The target was a bacterial globin: MKYGELDGSFLAAGGESGIFSLVEDFYRQMETLPQAKLIRSMHPDDLTESIDKLARFLCAWLGGPKLYREKYGAISIPRAHQHLSISTTERDAWLLCMQKALLNTDYTDDFQQYLLRQLAVPANRCVNAA

The starting binder was a nanobody: EVQLVESGGRLVRTGGSLRLSCAASGSTSRIVNLGWFRQAPGKEREVVALIMIWLGIPWHADFVKGRFTISRDNAKNTVYLQMNSLKPEDTAVYYCAAETRRGGALYWGQGTQVTVSS

The predicted pose of the binder on its target:
Amino acid sequence: MKYGELDGSFLAAGGESGIFSLVEDFYRQMETLPQAKLIRSMHPDDLTESIDKLARFLCAWLGGPKLYREKYGAISIPRAHQHLSISTTERDAWLLCMQKALLNTDYTDDFQQYLLRQLAVPANRCVNAA
Amino acid sequence: EVQLVESGGRLVRTGGSLRLSCAASGSTSRIVNLGWFRQAPGKEREVVALIMIWLGIPWHADFVKGRFTISRDNAKNTVYLQMNSLKPEDTAVYYCAAETRRGGALYWGQGTQVTVSS
């Protein structure tokens, strides 16, 4: 259960293609869940770039290739979101969308739980409103 | 298989308080979300509050923020909804719901009626 060492988490997520599939489903959840209505409204109508950015970020974040940096350059998660009013409600809706997408994967229960807990860290760093 | 039993719904006055309970039984170790929905007459069922079990984080709909609080007793597999500052528009059947791992099956209780009088 060493998901965060070397590229173990990246491989456990199914590599690049698995992570892109996860992120595509994540955004489908955001489009359909009532709890995600506000965070969906913070995204453009066309989610193609949103999907690409998040999937590439997660590849590197899970110990895989630095695909975000290669295409978009360096990122600061809090700075990239500072123009948005993001409360704990939006963070929690974001995490719910990710949980729903994880439930649709063939990942093990342990890996789904691990990944969701780890993603709560960057999600929390985006919170900038009371 | 998960079974959910709600209790606590009744008639209360505007401004009053009420606590709903939901006891989960069966395959409860597979529950990943546990919470409350409500359905007023002629309206669609809507999410009120839930707890993401793996994170222990509650979520509350905007229309109940500051008034309702979801909580959980892990030892008893019971979720509660503390409802304060009740309004007539909170009148609805409140359903406990559980979402389980694998297939994302959603289980519902039978519902408990909450009626808020003027």

The site lay mainly on helical parts of the target between T89 and R117, along with loop residues P34, Q35, T105 and D106. It mixed hydrophobic side chains (L95, L96, L103, L116) with charged ones (D92, K100, D109, R117). Residues are numbered sequentially along each chain, not by an antibody scheme. All complexes described here were modeled, and the binding outcomes are predictions drawn from them rather than measurements.

The first design combined P58->S in CDR2 with G103->R in CDR3, and predicted affinity increased. Binder position 58 only grazed target D92, whether proline or serine. The glycine had made no steady contact, whereas the arginine lay against target N104 and hydrogen-bonded to it. Binder L50 also picked up target Q35, and binder M52 reached target Q99. The arginine looked the likelier contributor, though this design could not separate the substitutions. Both were kept in the reference, the best design so far and the base for the next.

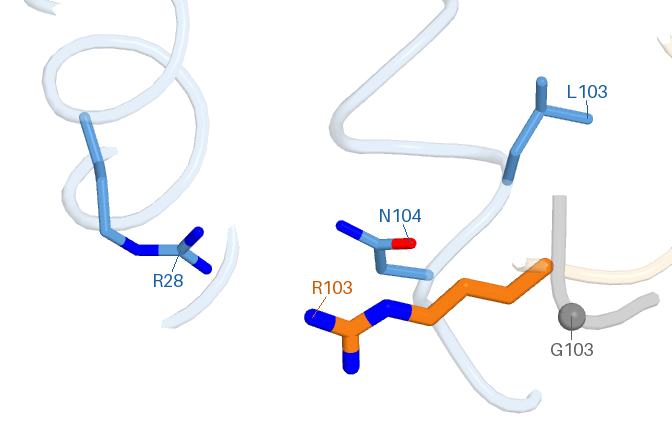
G103->R beside target L103 and N104, with the old residue gray, the new one orange and target residues blue. Only one of the repeated predictions is pictured each time, with dashes for its possible hydrogen bonds; a bond that most other predictions lack is treated as absent in the text.

W54->L in CDR2 was computed to be favorable and joined the reference. The tryptophan had rested on target Q112 and Q113, with a backbone hydrogen bond to R117. Leucine instead settled against Q113, L116 and R117, suggesting that a smaller aliphatic side chain fitted better beside L116. Binder L50 moved from target Q35 to L96, while framework residues V47 and K65 lost their contacts with target Q35 and T89, respectively.

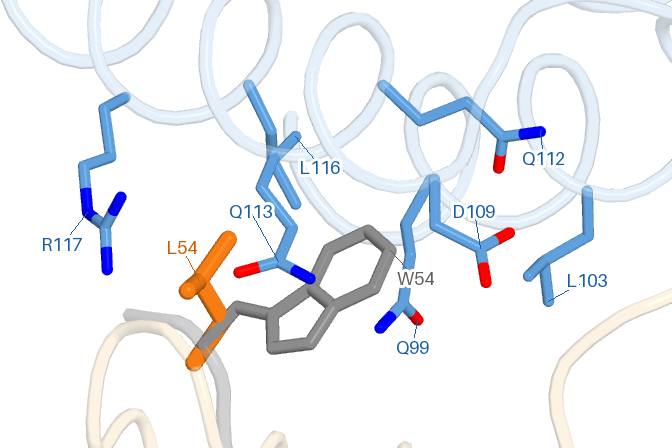
W54->L with target Q112, Q113, L116 and R117.

Pairing N33->L in CDR1 with E99->Q in CDR3 was predicted to be harmful, so neither was kept. Binder position 33 traded a hydrogen bond to target Q99 for packing against L96, Q99 and K100. Binder position 99 still touched target L103, but its salt bridge with K100 became a hydrogen bond. The added packing apparently did not repay the loss of matched polar partners.

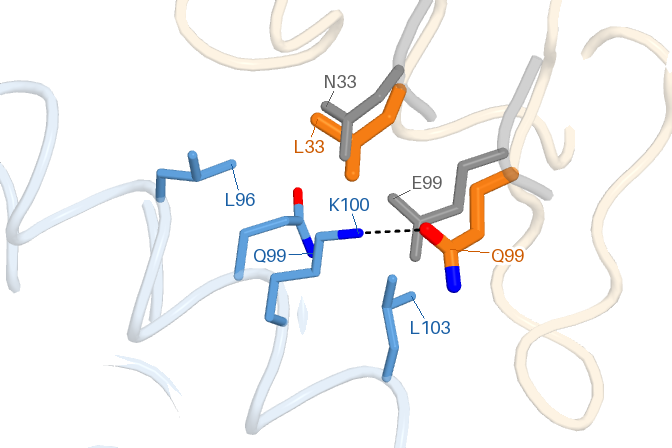
N33->L and E99->Q with target L96, Q99, K100 and L103.

With S58->L in CDR2 and R102->D in CDR3, predicted affinity increased, and this design became the reference. The old serine and arginine had only brushed target D92 and D109, respectively, and neither replacement made a steady contact. Direct contacts therefore did not explain the gain. Binder R103 did acquire a hydrogen bond to the backbone of target T105, so CDR3 may have settled differently.

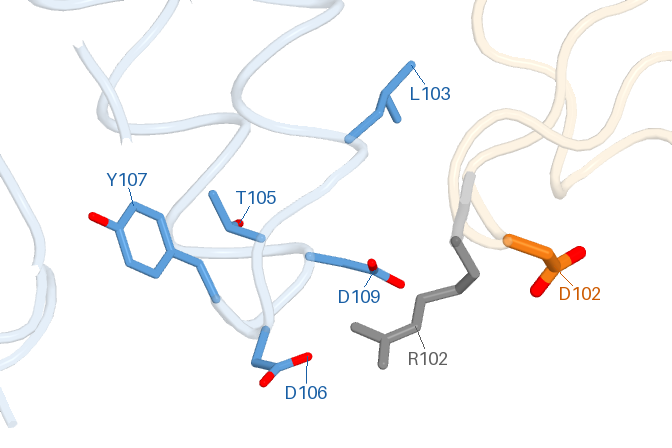
R102->D with target T105, D106 and D109.

The reversion R103->G was computed to be unfavorable and was dropped. In the reference, this arginine lay against target N104, hydrogen-bonded to the backbone of N104 and T105, and formed a salt bridge with D106. Glycine left only glancing contact with target L103 and N104. Tested alone, the substitution showed that the arginine contributed to predicted binding.

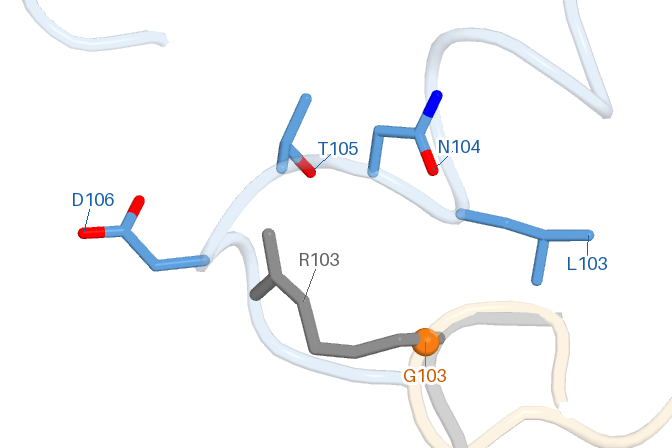
R103->G with target L103, N104, T105 and D106.

R103->K was predicted to be harmless but no better, and the reference kept arginine. Lysine preserved the contact with target N104 and the salt bridge with D106, without the backbone hydrogen bonds. A long, positively charged side chain thus seemed to matter more than those bonds.

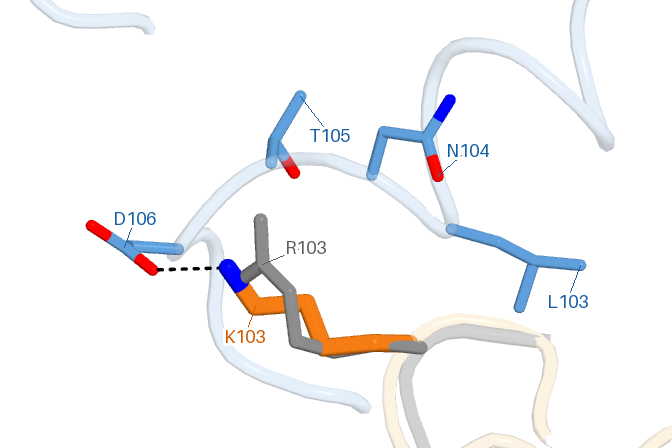
R103->K with target L103, N104, T105 and D106.

When L50->V and L55->P were made together in CDR2, predicted affinity decreased sharply, and the reference stood. Valine fell short of target L96 and only grazed Q35, while proline gave up the contacts with target L95 and R117. Binder L54 also left target L116, binder E99 stopped packing against K100, and binder R101 lost its salt bridge with D109. Proline restricts the backbone and may have reshaped the loop, although the pair alone could not establish that.

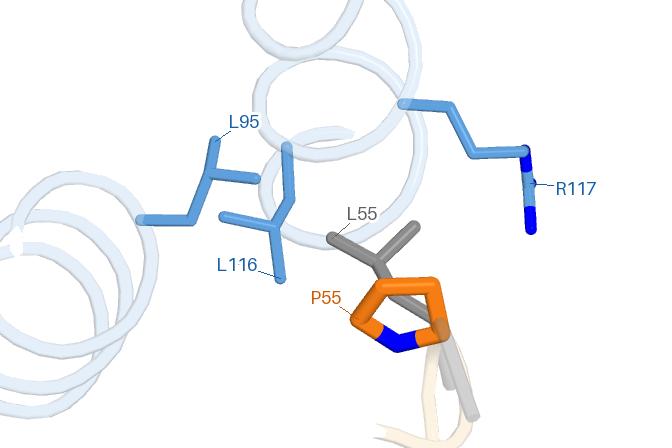
L55->P with target L95, L116 and R117.

A design carrying R30->A in CDR1 and G104->L in CDR3 was computed to be strongly unfavorable and was set aside. Alanine removed a salt bridge with target D109. The leucine reached target N104, where glycine had merely brushed L103, but neighboring binder R103 lost its hydrogen bonds to the target backbone. The missing charge, a disturbed CDR3 or both could have been responsible.

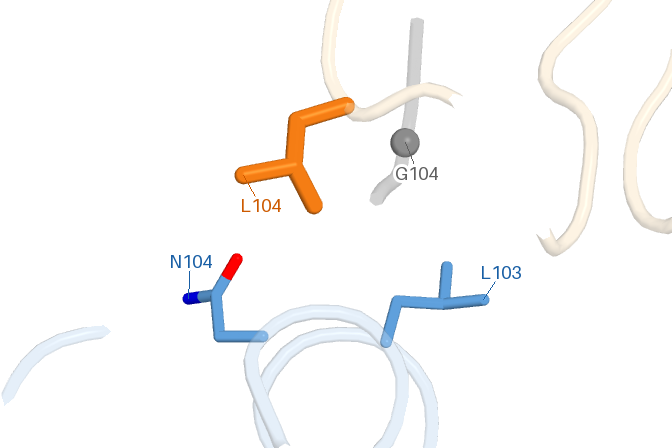
G104->L with target L103 and N104.

On its own, L50->V left predicted affinity about unchanged and was not adopted. Valine again exchanged target L96 for a marginal contact with Q35, while binder M52 gained target L95. This tolerance pointed to the proline, alone or in combination, as the cause of the large loss with L50->V and L55->P.

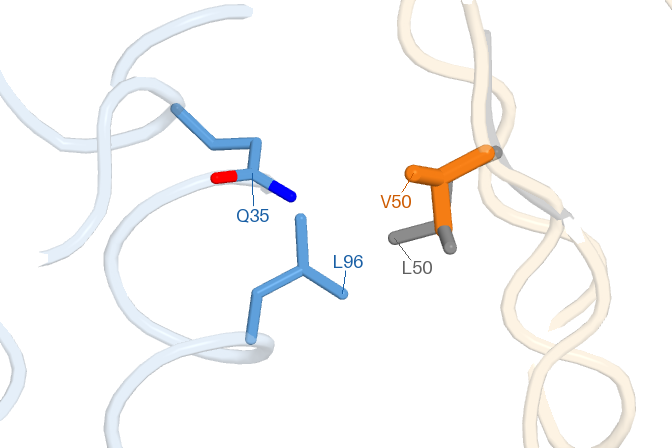
L50->V with target Q35 and L96.

N33->L and E99->Q were then repeated on the current reference, where they were predicted to be very harmful and were again discarded. As before, the hydrogen bond to target Q99 and the salt bridge with K100 gave way to more packing and a hydrogen bond to K100. This time binder R103 also lost its bonds to the backbone of target N104 and T105. Since lysine had managed without them, their loss may have signaled a broader shift rather than caused the larger penalty.

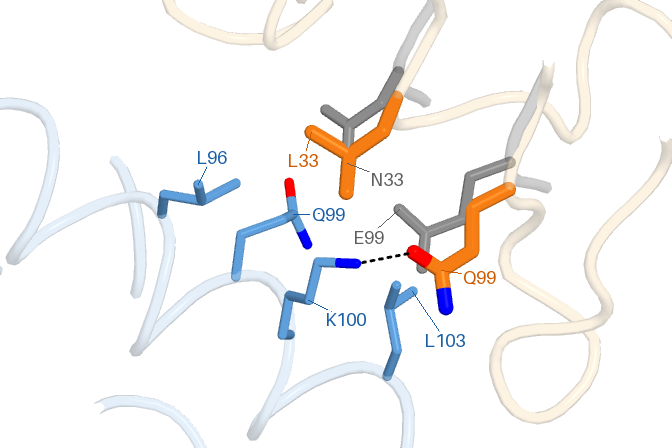
N33->L and E99->Q beside target L96, Q99, K100 and L103.

I57->T in CDR2 was computed to be roughly neutral, so isoleucine stayed. It had touched both target D92 and L95, and threonine retained only D92. The L95 contact appeared dispensable here, at least with a small, uncharged, branched replacement.

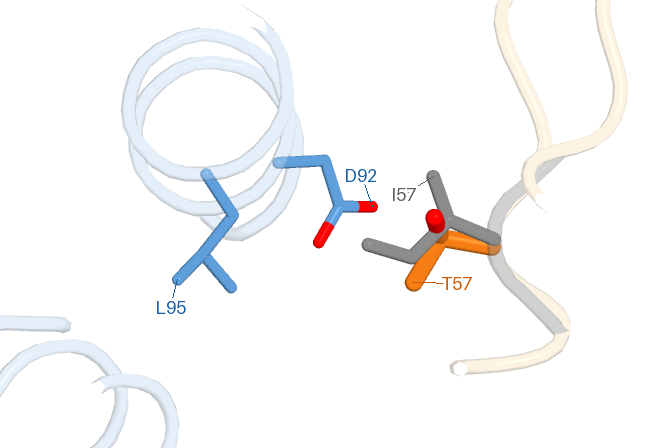
I57->T with target D92 and L95.

The CDR2 substitutions M52->H and W59->L brought a large decrease in predicted affinity and were not retained. Methionine had spanned target L96 and Q99; histidine hydrogen-bonded to Q99 but left L96. Binder position 59 moved from target Q35 to D92 and L96, and binder R103 lost its bond to target T105. The new contacts seemed a poor replacement for those of methionine and tryptophan, though neither substitution could be singled out.

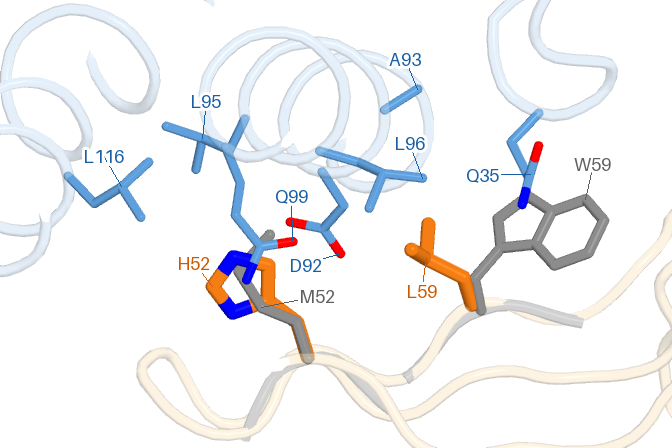
M52->H and W59->L with target Q35, D92, L96 and Q99.

I57->K was predicted to be harmful, leaving the reference unchanged. Lysine still touched target D92 but lost L95 and brought its positive charge close to target R91. The packing of binder E99 against target K100 and the salt bridge from binder R101 to target D109 also disappeared. Because threonine had given up L95 without evident cost, charge repulsion or the longer side chain was the more plausible cause.

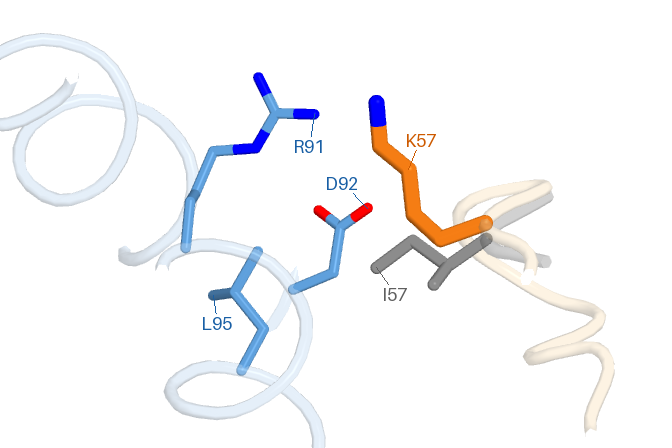
I57->K with target R91, D92 and L95.

After M52->S, predicted affinity decreased, and methionine was retained. Serine lost target L96 and scarcely reached Q99. Binder L55 picked up target Q99, but binder I57, E99 and R101 each lost an interaction, with target L95, K100 and D109, respectively. The long hydrophobic side chain probably helped seat the surrounding interface.

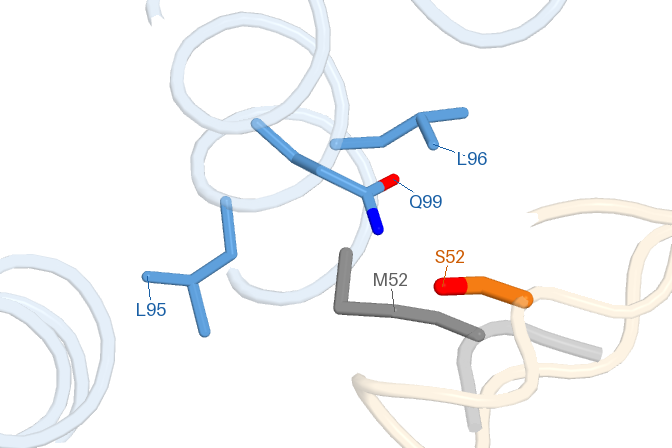
M52->S with target L95, L96 and Q99.

G104->Y was computed to be unfavorable and was not carried forward. Glycine had grazed target L103, whereas tyrosine found no steady partner, and binder R103 lost its bond to the backbone of target T105. These small changes explained little, but CDR3 may have needed glycine's size or backbone freedom.

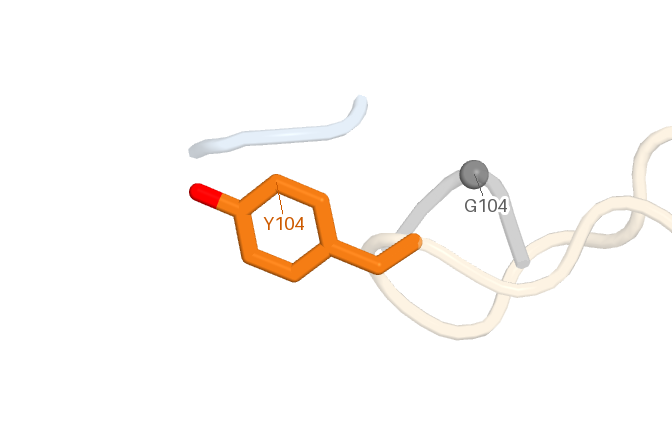
G104->Y, with the old binder overlaid on the new pose and no target residue near enough to draw.

The best design overall carried W54->L, P58->L, R102->D and G103->R: EVQLVESGGRLVRTGGSLRLSCAASGSTSRIVNLGWFRQAPGKEREVVALIMILLGILWHADFVKGRFTISRDNAKNTVYLQMNSLKPEDTAVYYCAAETRDRGALYWGQGTQVTVSS

Its predicted affinity was far higher than that of the starting nanobody, and its interface was modeled with moderate confidence.

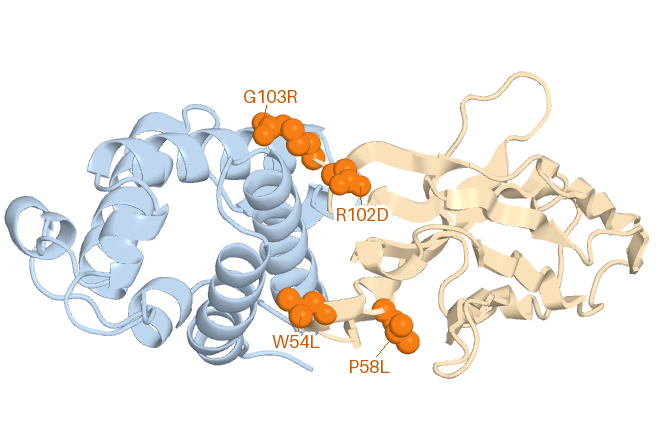
The final complex, with the target pale blue, the binder pale orange and side chains that differ from the start as orange spheres.

Against this target, the predictions favored a hydrophobic CDR2 supported by well-matched polar contacts. In CDR2, that meant methionine at 52 against target L96 and Q99, leucine at 54 against L116 and its neighbors, and probably leucine at 55 against L95 and R117. In CDR3, they favored arginine or lysine at 103, reaching target N104 and D106, with glycine at binder position 104. They also supported keeping binder R30 for target D109, N33 for Q99, W59 for Q35 and E99 for K100, although these were only changed in pairs. Binder positions 50 and 57 tolerated valine and threonine, respectively. The choices to avoid were lysine at 57, a small polar residue at 52, bulk at 104, probably proline at 55, and trading the polar pairings with target Q99 and K100 for extra packing.